# Side-chain swaps in a minibinder against a DUF6302 family protein

The target is a DUF6302 family protein from Streptomyces uncialis, possibly a single domain of it.

Target sequence: MSPALRLIRGGDRSRGTGPLPPQPPTAAPSTTPTLRADHDHFSARLHDIHLLHAAFPLTVGHTGEGYRHIRLAVPVGGHRRAGALRIHPDPDHDVIDILDQLGARAGFPRPRLRWPRQTGIVCVEWGEPVPDEPYAAAHLYGYHPHAADKYARTHTRSAPEGLW

The binder is a helical miniprotein of 85 residues.

Starting sequence: MSSSSSSSSLSSKSFKEFLEELIELLEEGPNGKLNKALIKKLKSIKDKKQLYRPAKAILYEFIKDFDKLDKEFDKEFEKELEKER

Modelled complex:
């Protein structure tokens, strides 16, 4: 048995680490996100807007012959120390491919899965572990102070899907 | 290195054993449909090198000390690569 697996078998095991962003009780649009919508989302929130020059189109699924679902993955850097993605996968969404895309690029350290409480949700995180406290979480995502305050006061995101 | 493991296809057994334990971890999770798809994908990976990243990505959910996991997993993975030559 490998030493890493012994850590699991012989050490403190815990289910899940840190909080997932809260799911809003309100109806949020569950639209097909576009790279433009993702870009606008980060442009409004990032302290270090220049990180968008290093962002890349992450393929998160396929919806038919030759067609892909793409989300804008923003690397860590400057004030941004972590990122996250929650999506509704189907059997054709390849979580391994998502992890491989993130792992092949600088700026996405420790790409990892979170086990969601909802069936059919993929939660992927990268960077530093995100703390439970919402203000601290927003700062790790690299949001400027106003966006961080708004995030902490509302805890609202799109329903089960989101990008941070 | 090879001196203690020359009597068997240790790298094959180690890899199969590792994969089985990783699958056990996934089966403990509550997201059974997602985990079934992930398990099927993991079983299709025949090269230990290709298993490294997804296995580590899964293990972060179960070990809260990320620095310790990085150190121990990377050390073990480098040892497995050296055995394959």
């Amino acid at each position: 048995m490998s030493p890493a697996l012994r850590l699991i078998r012989g050490g403190d095991r815990s289910r899940g680490t840190g909080p997932l962003p809260p799911q809003p009780p309100t109806a949020a649009p569950s639209t097909t996100p576009t790279l433009r919508a993702d870009h606008d989302h980060f442009s409004a929130r990032l302290h270090d807007i220049h990180l968008l020059h290093a962002a890349f189109p992450l393929t998160v699924g396929h919806t038919g012959e030759g067609y892909r679902h793409i989300r804008l993955a923003v690397p860590v850097g400057g004030h941004r120390r972590a990122g996250a993605l929650r999506i509704h996968p189907d059997p054709d969404h390849d979580v391994i491919d998502i992890l491989d895309q993130l792992g092949a690029r600088a700026g996405f350290p420790r790409p990892r899965l979170r086990w969601p409480r909802q069936t059919g949700i993929v939660c992927v995180e990268w960077g530093e572990p995100v703390p439970d406290e919402p203000y601290a979480a927003a700062h790790l995502y690299g949001y400027h102070p106003h966006a961080a305050d708004k995030y902490a006061r509302t805890h609202t995101r799109s329903a089960p899907e989101g990008l941070w | 290195m090879s001196s203690s493991s020359s009597s068997s296809s240790l790298s094959s057994k180690s890899f199969k054993e590792f994969l089985e334990e990783l699958i056990e971890l996934l089966e403990e999770g509550p997201n059974g449909k997602l985990n079934k798809a992930l398990i099927k994908k993991l079983k299709s990976i025949k090269d230990k090198k290709q298993l490294y990243r997804p296995a580590k990505a899964i293990l972060y959910e179960f070990i809260k000390d990320f620095d310790k996991l990085d150190k121990e997993f990377d050390k073990e993975f480098e040892k497995e690569l050296e055995k394959e030559r």

The target site includes a helical stretch bearing Val95, Ile96, Leu99 and Asp100, a strand from Arg112 to Arg114 flanked by Arg110 and Trp115, and an N-terminal segment around Leu7 and Ile8. All structures and outcomes here come from computation, not from experiment. Each trial is compared with the parent, the best design up to that point.

## Trial 1

The binder swaps are glycine 32 to lysine in a loop, with alanine 37 to phenylalanine and lysine 41 to glutamine in helix 2. Computed binding drops sharply, and the variant has no reliable placement on the target. Only Lys41 had steady contacts, pairing with target Asp94 and resting against Ile96. Glutamine cannot keep that charge pair, but the three effects cannot be separated.

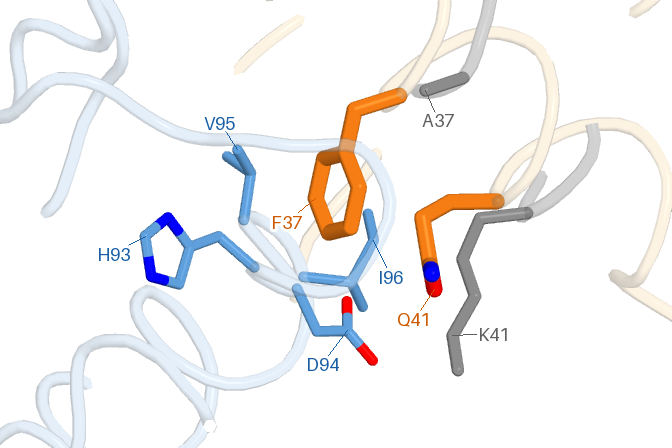
Lysine 41 to glutamine and alanine 37 to phenylalanine, overlaid on the parent's pose near target Asp94 and Ile96, with old side chains gray, new ones orange and target residues blue. Each close-up shows one of several predicted models, with close polar atoms joined by dashes; the text follows the consensus of the predictions, so the two can differ.

## Trial 2

Lysine 33 to arginine in helix 2 comes with arginine 53 to glutamate in helix 3. The variant is predicted to bind far more weakly, and its position is uncertain. Binder Arg53 formed a salt bridge with target Asp100, while Lys33 had no lasting contact. Placing one acid opposite another is the likelier cause.

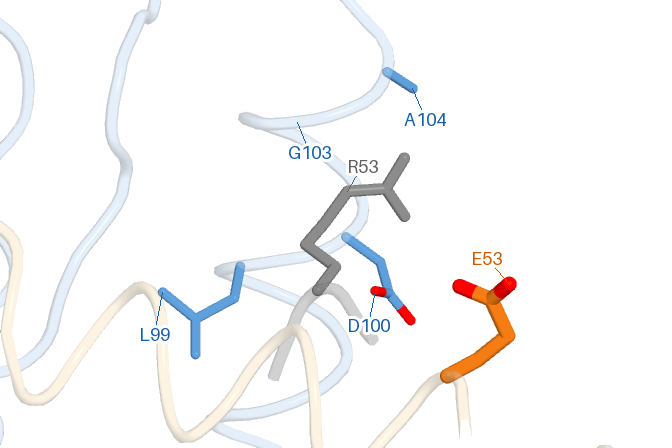
Arginine 53 to glutamate, overlaid on the parent's pose near target Asp100 and Gly103.

## Trial 3

This trial combines lysine 33 to glutamate and alanine 37 to phenylalanine in helix 2 with glutamine 50 to arginine in helix 3. Computed binding goes down steeply, with no dependable pose. None of these positions touched the target steadily in the parent, so the contacts leave the loss unexplained.

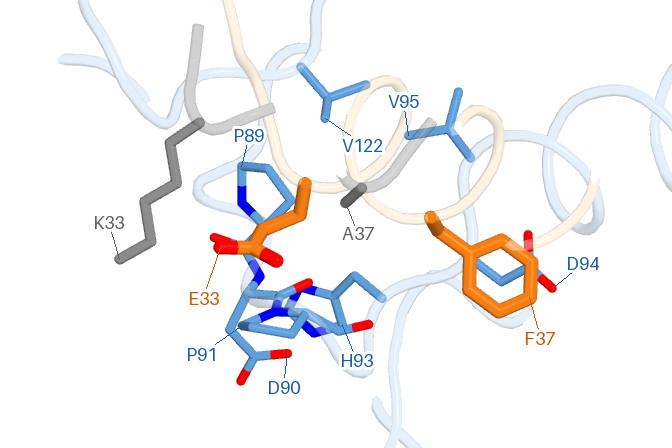
Alanine 37 to phenylalanine and lysine 33 to glutamate, overlaid on the parent's pose near target Pro91, His93 and Asp94.

## Trial 4

Glutamate 21 to alanine in helix 1 joins leucine 42 to lysine in helix 2. Predicted binding is much weaker, and no clear docking emerges. Binder Glu21 lay against target Met1 and Leu5, and Leu42 against Ile96. Lysine may bring a charge into a nonpolar contact, while alanine gives up reach.

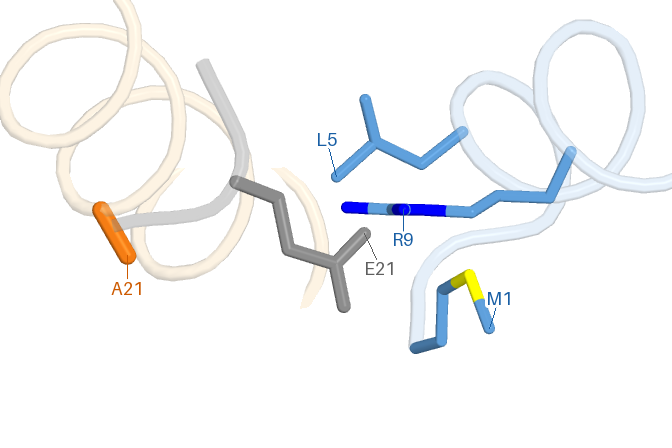
Glutamate 21 to alanine, overlaid on the parent's pose near target Met1, Leu5 and Arg9.

## Trial 5

Helix 1 takes glutamate 17 to tryptophan and glutamate 24 to aspartate, and helix 3 takes isoleucine 58 to alanine. Computed binding falls a long way, leaving no trustworthy pose. Binder Glu24 paired with target Arg9, which the shorter aspartate may not reach. Glu17 only grazed target Met1, and Ile58 target Leu113, though trimming the isoleucine could loosen the binder's own packing.

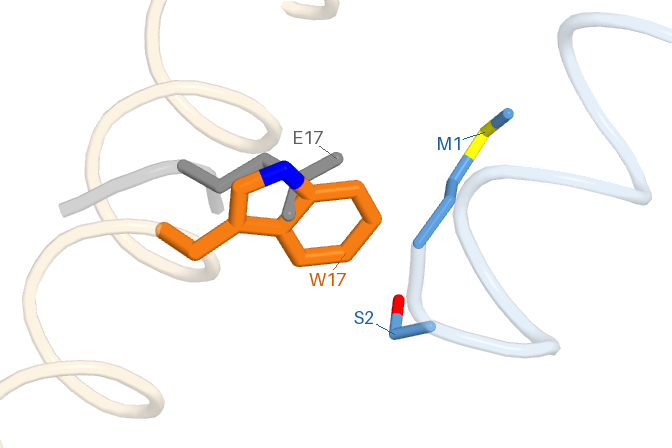
Glutamate 17 to tryptophan, overlaid on the parent's pose near target Met1 and Ser2.

## Trial 6

The swaps are isoleucine 58 to leucine in helix 3, plus aspartate 67 to glutamine and phenylalanine 73 to tyrosine in helix 4. The design is predicted to bind far more weakly and cannot be placed with confidence. Neutral glutamine cannot replace the salt bridge from binder Asp67 to target Arg110. Ile58 and Phe73 only brushed the target, but this is another large loss involving position 58, so its shape may matter.

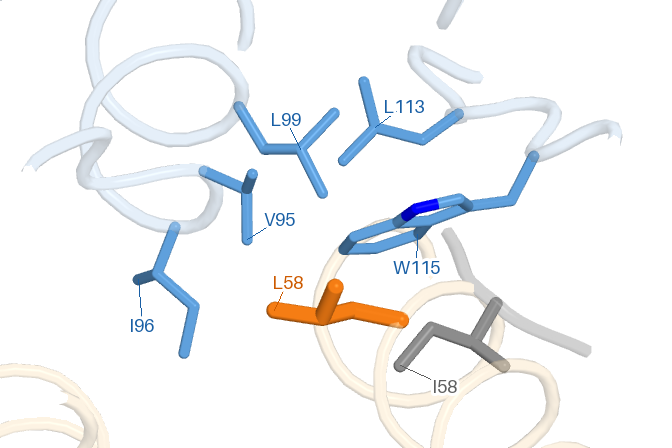
Isoleucine 58 to leucine, with target Leu99, Leu113 and Trp115.

## Trial 7

Two loop swaps, glycine 29 to lysine and lysine 64 to glutamate, accompany proline 54 to valine in helix 3. Computed binding goes up, and this variant becomes the parent.

Binder Lys29 reaches target Trp115, where glycine had no steady contact. Glu64 lies against target Ile8, whereas the lysine skimmed Asp12 and Ser14. Val54 keeps proline's contact with target Ile96 and restores a backbone NH, which may steady the helix. The binder also moves: its Glu21 and Leu25 meet target Leu7, and its Lys13 hydrogen-bonds to the Leu5 backbone, while the bridge to Arg9 is lost. No single swap can be credited.

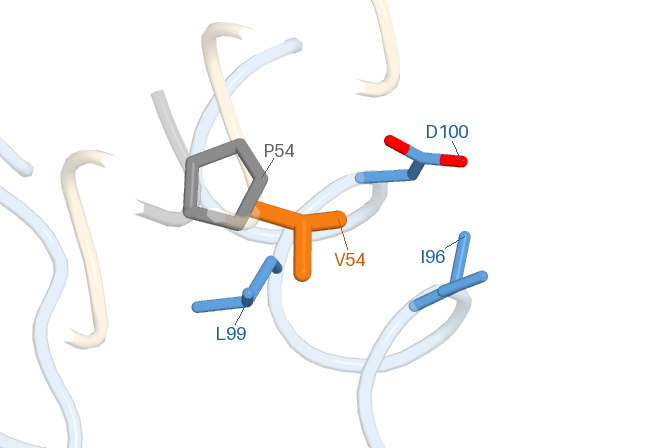
Proline 54 to valine, with target Ile96, Leu99 and Asp100.

## Trial 8

In helix 3, glutamate 61 to glutamine is paired with phenylalanine 62 to histidine. Predicted binding is far weaker. Binder Gln61 still touches target Trp115 but loses glutamate's salt bridge to Arg114. His62 leans on target Ile8 without the parent's backbone hydrogen bond, and the shifted binder loses contacts with Leu7. The missing charge and the more polar ring could both contribute.

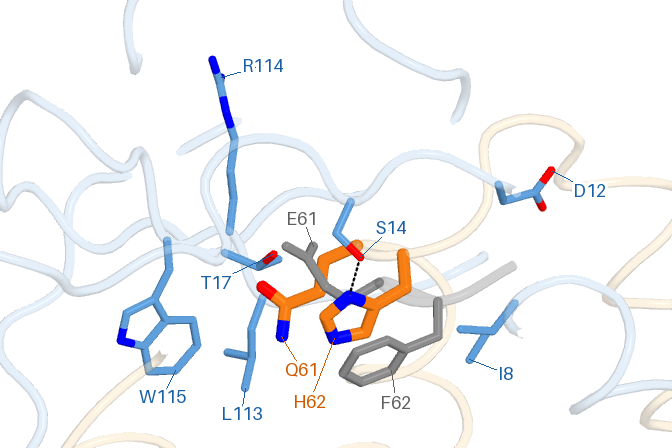
Glutamate 61 to glutamine and phenylalanine 62 to histidine, with target Ile8, Arg114 and Trp115.

## Trial 9

Leucine 34 to alanine in helix 2 comes with alanine 57 to serine and glutamate 61 to tyrosine in helix 3. Computed binding goes down heavily as the pose changes. Binder Leu34 covered target Trp115 and Val122, whereas alanine hardly reaches the tryptophan. Ser57 stays against target Leu99 but loses the backbone hydrogen bond to Leu113. Tyr61 finds new contacts, including the target's Arg15 backbone, yet cannot form the salt bridge with Arg114, a loss shared with trial 8.

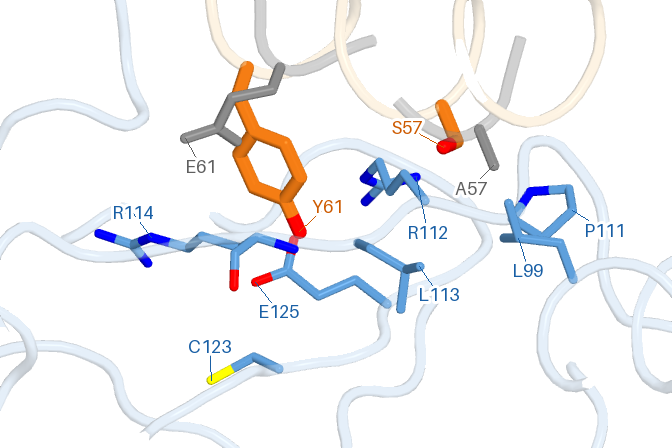
Glutamate 61 to tyrosine and alanine 57 to serine, with target Leu99, Leu113 and Arg114.

## Trial 10

The swaps are alanine 37 to phenylalanine in helix 2 and glutamine 50 to arginine in helix 3. The variant is predicted to bind more tightly and becomes the parent, keeping the trial 7 swaps.

In a shifted pose, binder Phe37 lies against target Asp92 and Ile96, where alanine touched Pro91. Arg50 trades glutamine's contact with Ile96 for a salt bridge to target Asp100. A broad ring and a positive charge plausibly suit this mixed nonpolar and acidic patch. Both swaps were in trial 3, so their effect seems to depend on the trial 7 background, on keeping Lys33, or on both.

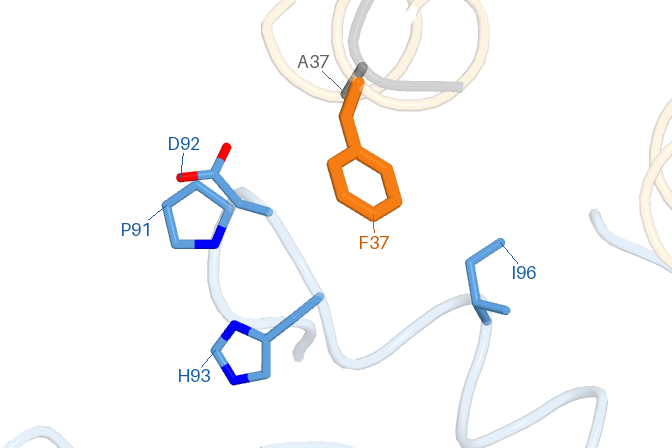
Alanine 37 to phenylalanine, with target Pro91, Asp92 and Ile96.

## Trial 11

Glutamate 21 to alanine in helix 1 is tried with lysine 41 to glutamine in helix 2. Computed binding goes down. The binder shifts, and its Ala21 touches target Ile8 where glutamate touched Leu7. Gln41 keeps lysine's contact with target Ile96, which makes the shortened side chain at 21 the more likely cause.

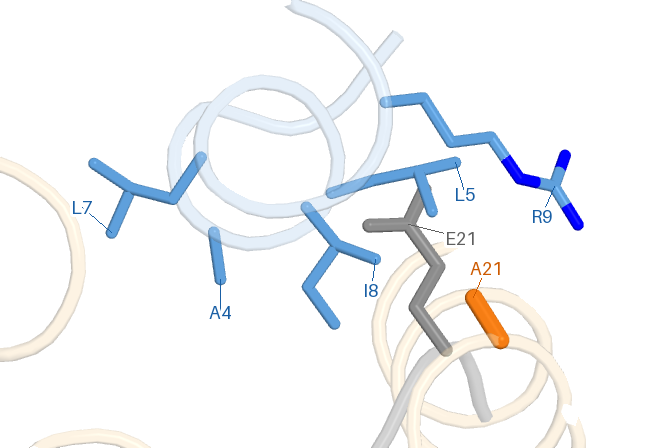
Glutamate 21 to alanine, with target Leu5, Leu7 and Ile8.

## Trial 12

Leucine 19 to methionine in helix 1 accompanies lysine 41 to glutamine in helix 2. Predicted binding is about unchanged, and the parent stays. Neither side chain at 19 holds a steady target contact, and Gln41 again rests on target Ile96. Position 41 apparently needs no charge in this parent, which further implicates Ala21 in trial 11.

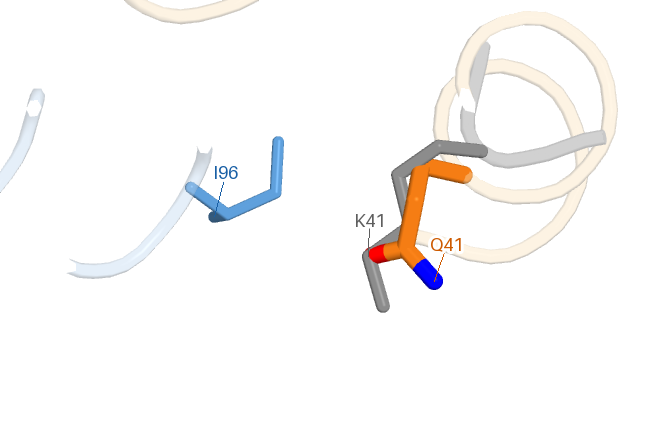
Lysine 41 to glutamine, with target Ile96.

## Trial 13

Phenylalanine 18 to methionine in helix 1 joins two loop swaps, glutamate 64 to serine and aspartate 65 to threonine. The design is predicted to bind much more weakly. None of these positions touches the target steadily before or after, so direct contacts do not explain it. The pose shifts and binder Glu21 leaves target Leu7, perhaps through altered internal packing or loop shape.

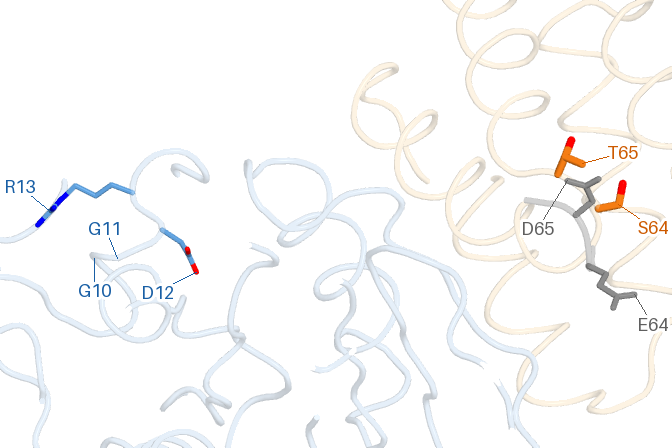
Glutamate 64 to serine and aspartate 65 to threonine, with target Gly11, Asp12 and Arg13.

## Trial 14

Helix 1 takes leucine 26 to isoleucine, and helix 2 takes leucine 34 to valine and lysine 41 to glutamine. Computed binding holds roughly level, so the parent is kept. As the pose moves, binder Ile26 largely gives up leucine's contact with target Trp115. Val34 keeps Trp115 and Val122, exchanging Val95 for Gly120, and Gln41 adds hydrogen bonds to the target backbone at His93 and Val95. Gains and losses may cancel.

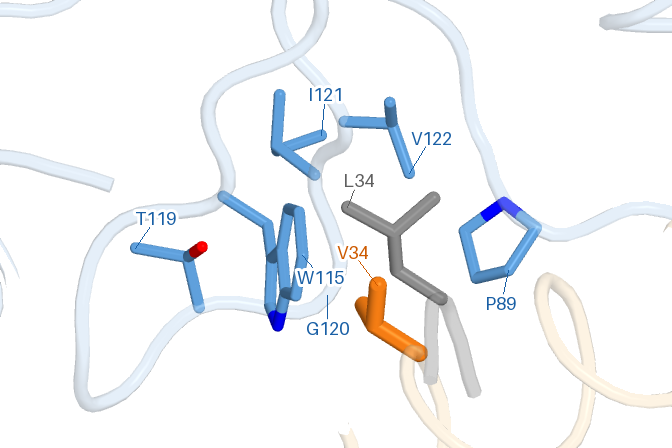
Leucine 34 to valine, with the parent overlaid on the new pose near target Trp115, Gly120 and Val122.

## Trial 15

Lysine 41 to tyrosine in helix 2 is combined with aspartate 65 to leucine in a loop. Computed binding plunges, and no reliable pose remains. A rigid ring may not fit where binder Lys41 met target Ile96. Asp65 had no steady target contact, but its replacement in trial 13 also came with a large loss, so it may support the loop.

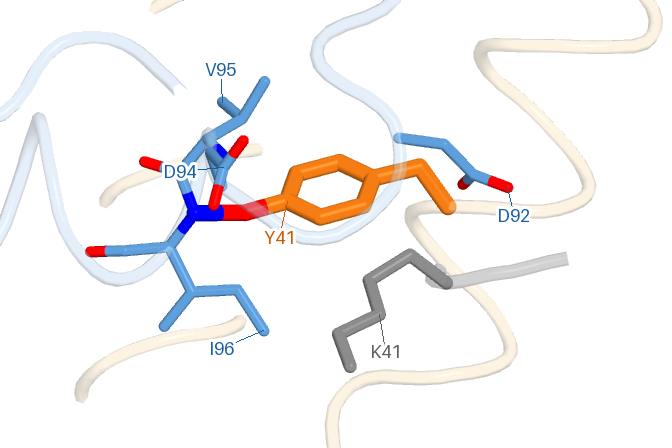
Lysine 41 to tyrosine, with target Asp92, Asp94 and Ile96.

## Trial 16

The swaps are lysine 16 to aspartate in helix 1, lysine 41 to glutamine in helix 2 and valine 54 to isoleucine in helix 3. Predicted binding is much the same, and the parent remains. Position 16 makes no lasting target contact either way, and Gln41 stays on target Ile96. Binder Ile54 keeps Ile96 and also reaches Leu99, suggesting room for an extra carbon without a clear benefit.

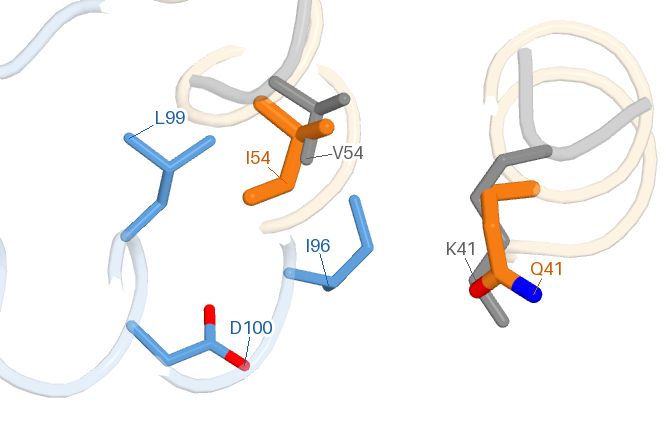
Valine 54 to isoleucine and lysine 41 to glutamine, with target Ile96 and Leu99.

## Trial 17

Leucine 25 to methionine in helix 1 comes with phenylalanine 62 to leucine in helix 3. The variant is predicted to bind far more weakly. Binder Phe62 lay against target Trp115, a contact leucine does not hold, while position 25 has no steady contact in either design. In the altered pose, binder Asn35 also loses its hydrogen bond to Trp115, and Glu21 leaves Leu7. Together with trial 8, this suggests that position 62 prefers a large nonpolar ring.

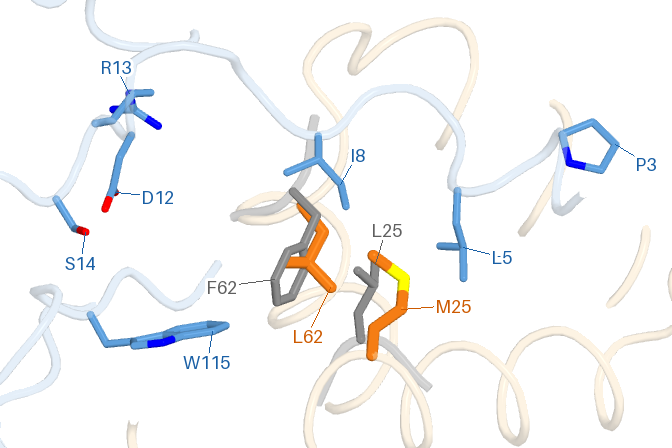
Phenylalanine 62 to leucine and leucine 25 to methionine, with target Ile8, Arg13 and Trp115.

## The final design

The best design is that of trial 10, carrying glycine 29 to lysine, alanine 37 to phenylalanine, glutamine 50 to arginine, proline 54 to valine and lysine 64 to glutamate. It is predicted to bind far more tightly than the start, with a confidently modelled interface.

Final sequence: MSSSSSSSSLSSKSFKEFLEELIELLEEKPNGKLNKFLIKKLKSIKDKKRLYRVAKAILYEFIEDFDKLDKEFDKEFEKELEKER

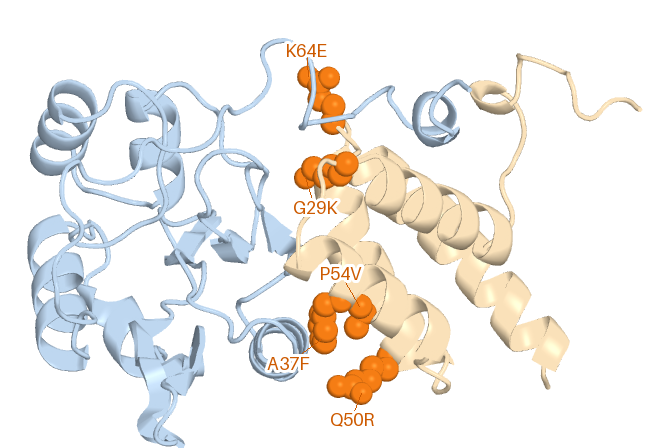
The whole final complex, with the target pale blue, the binder pale orange and side chains that differ from the start as orange spheres.

## What this target wants

The predictions favor nonpolar cover on two patches. Target Trp115 is surrounded by binder Leu26, Leu34, Leu38, Ile58 and Phe62, with a hydrogen bond from Asn35. Target Ile96 is met by binder Phe37, Lys41 and Val54. Valine appears tolerated at 34, glutamine at 41 and isoleucine at 54.

They also favor matched charges: binder arginines at 50 and 53 for target Asp100, glutamate at 61 for Arg114, and aspartates at 67 and 70 for Arg110. Binder Ala57 hydrogen-bonds backbone to backbone with target Leu113, while the rings of Tyr60 and Phe66 lie along Arg110 and Arg112.

The predictions argue against removing or reversing those charges, putting lysine at 42 or tyrosine at 41, cutting 21 or 34 down to alanine, and replacing Ala57, Ile58, Phe62 or Asp65. Every trial combines swaps, so each single-position preference remains an inference.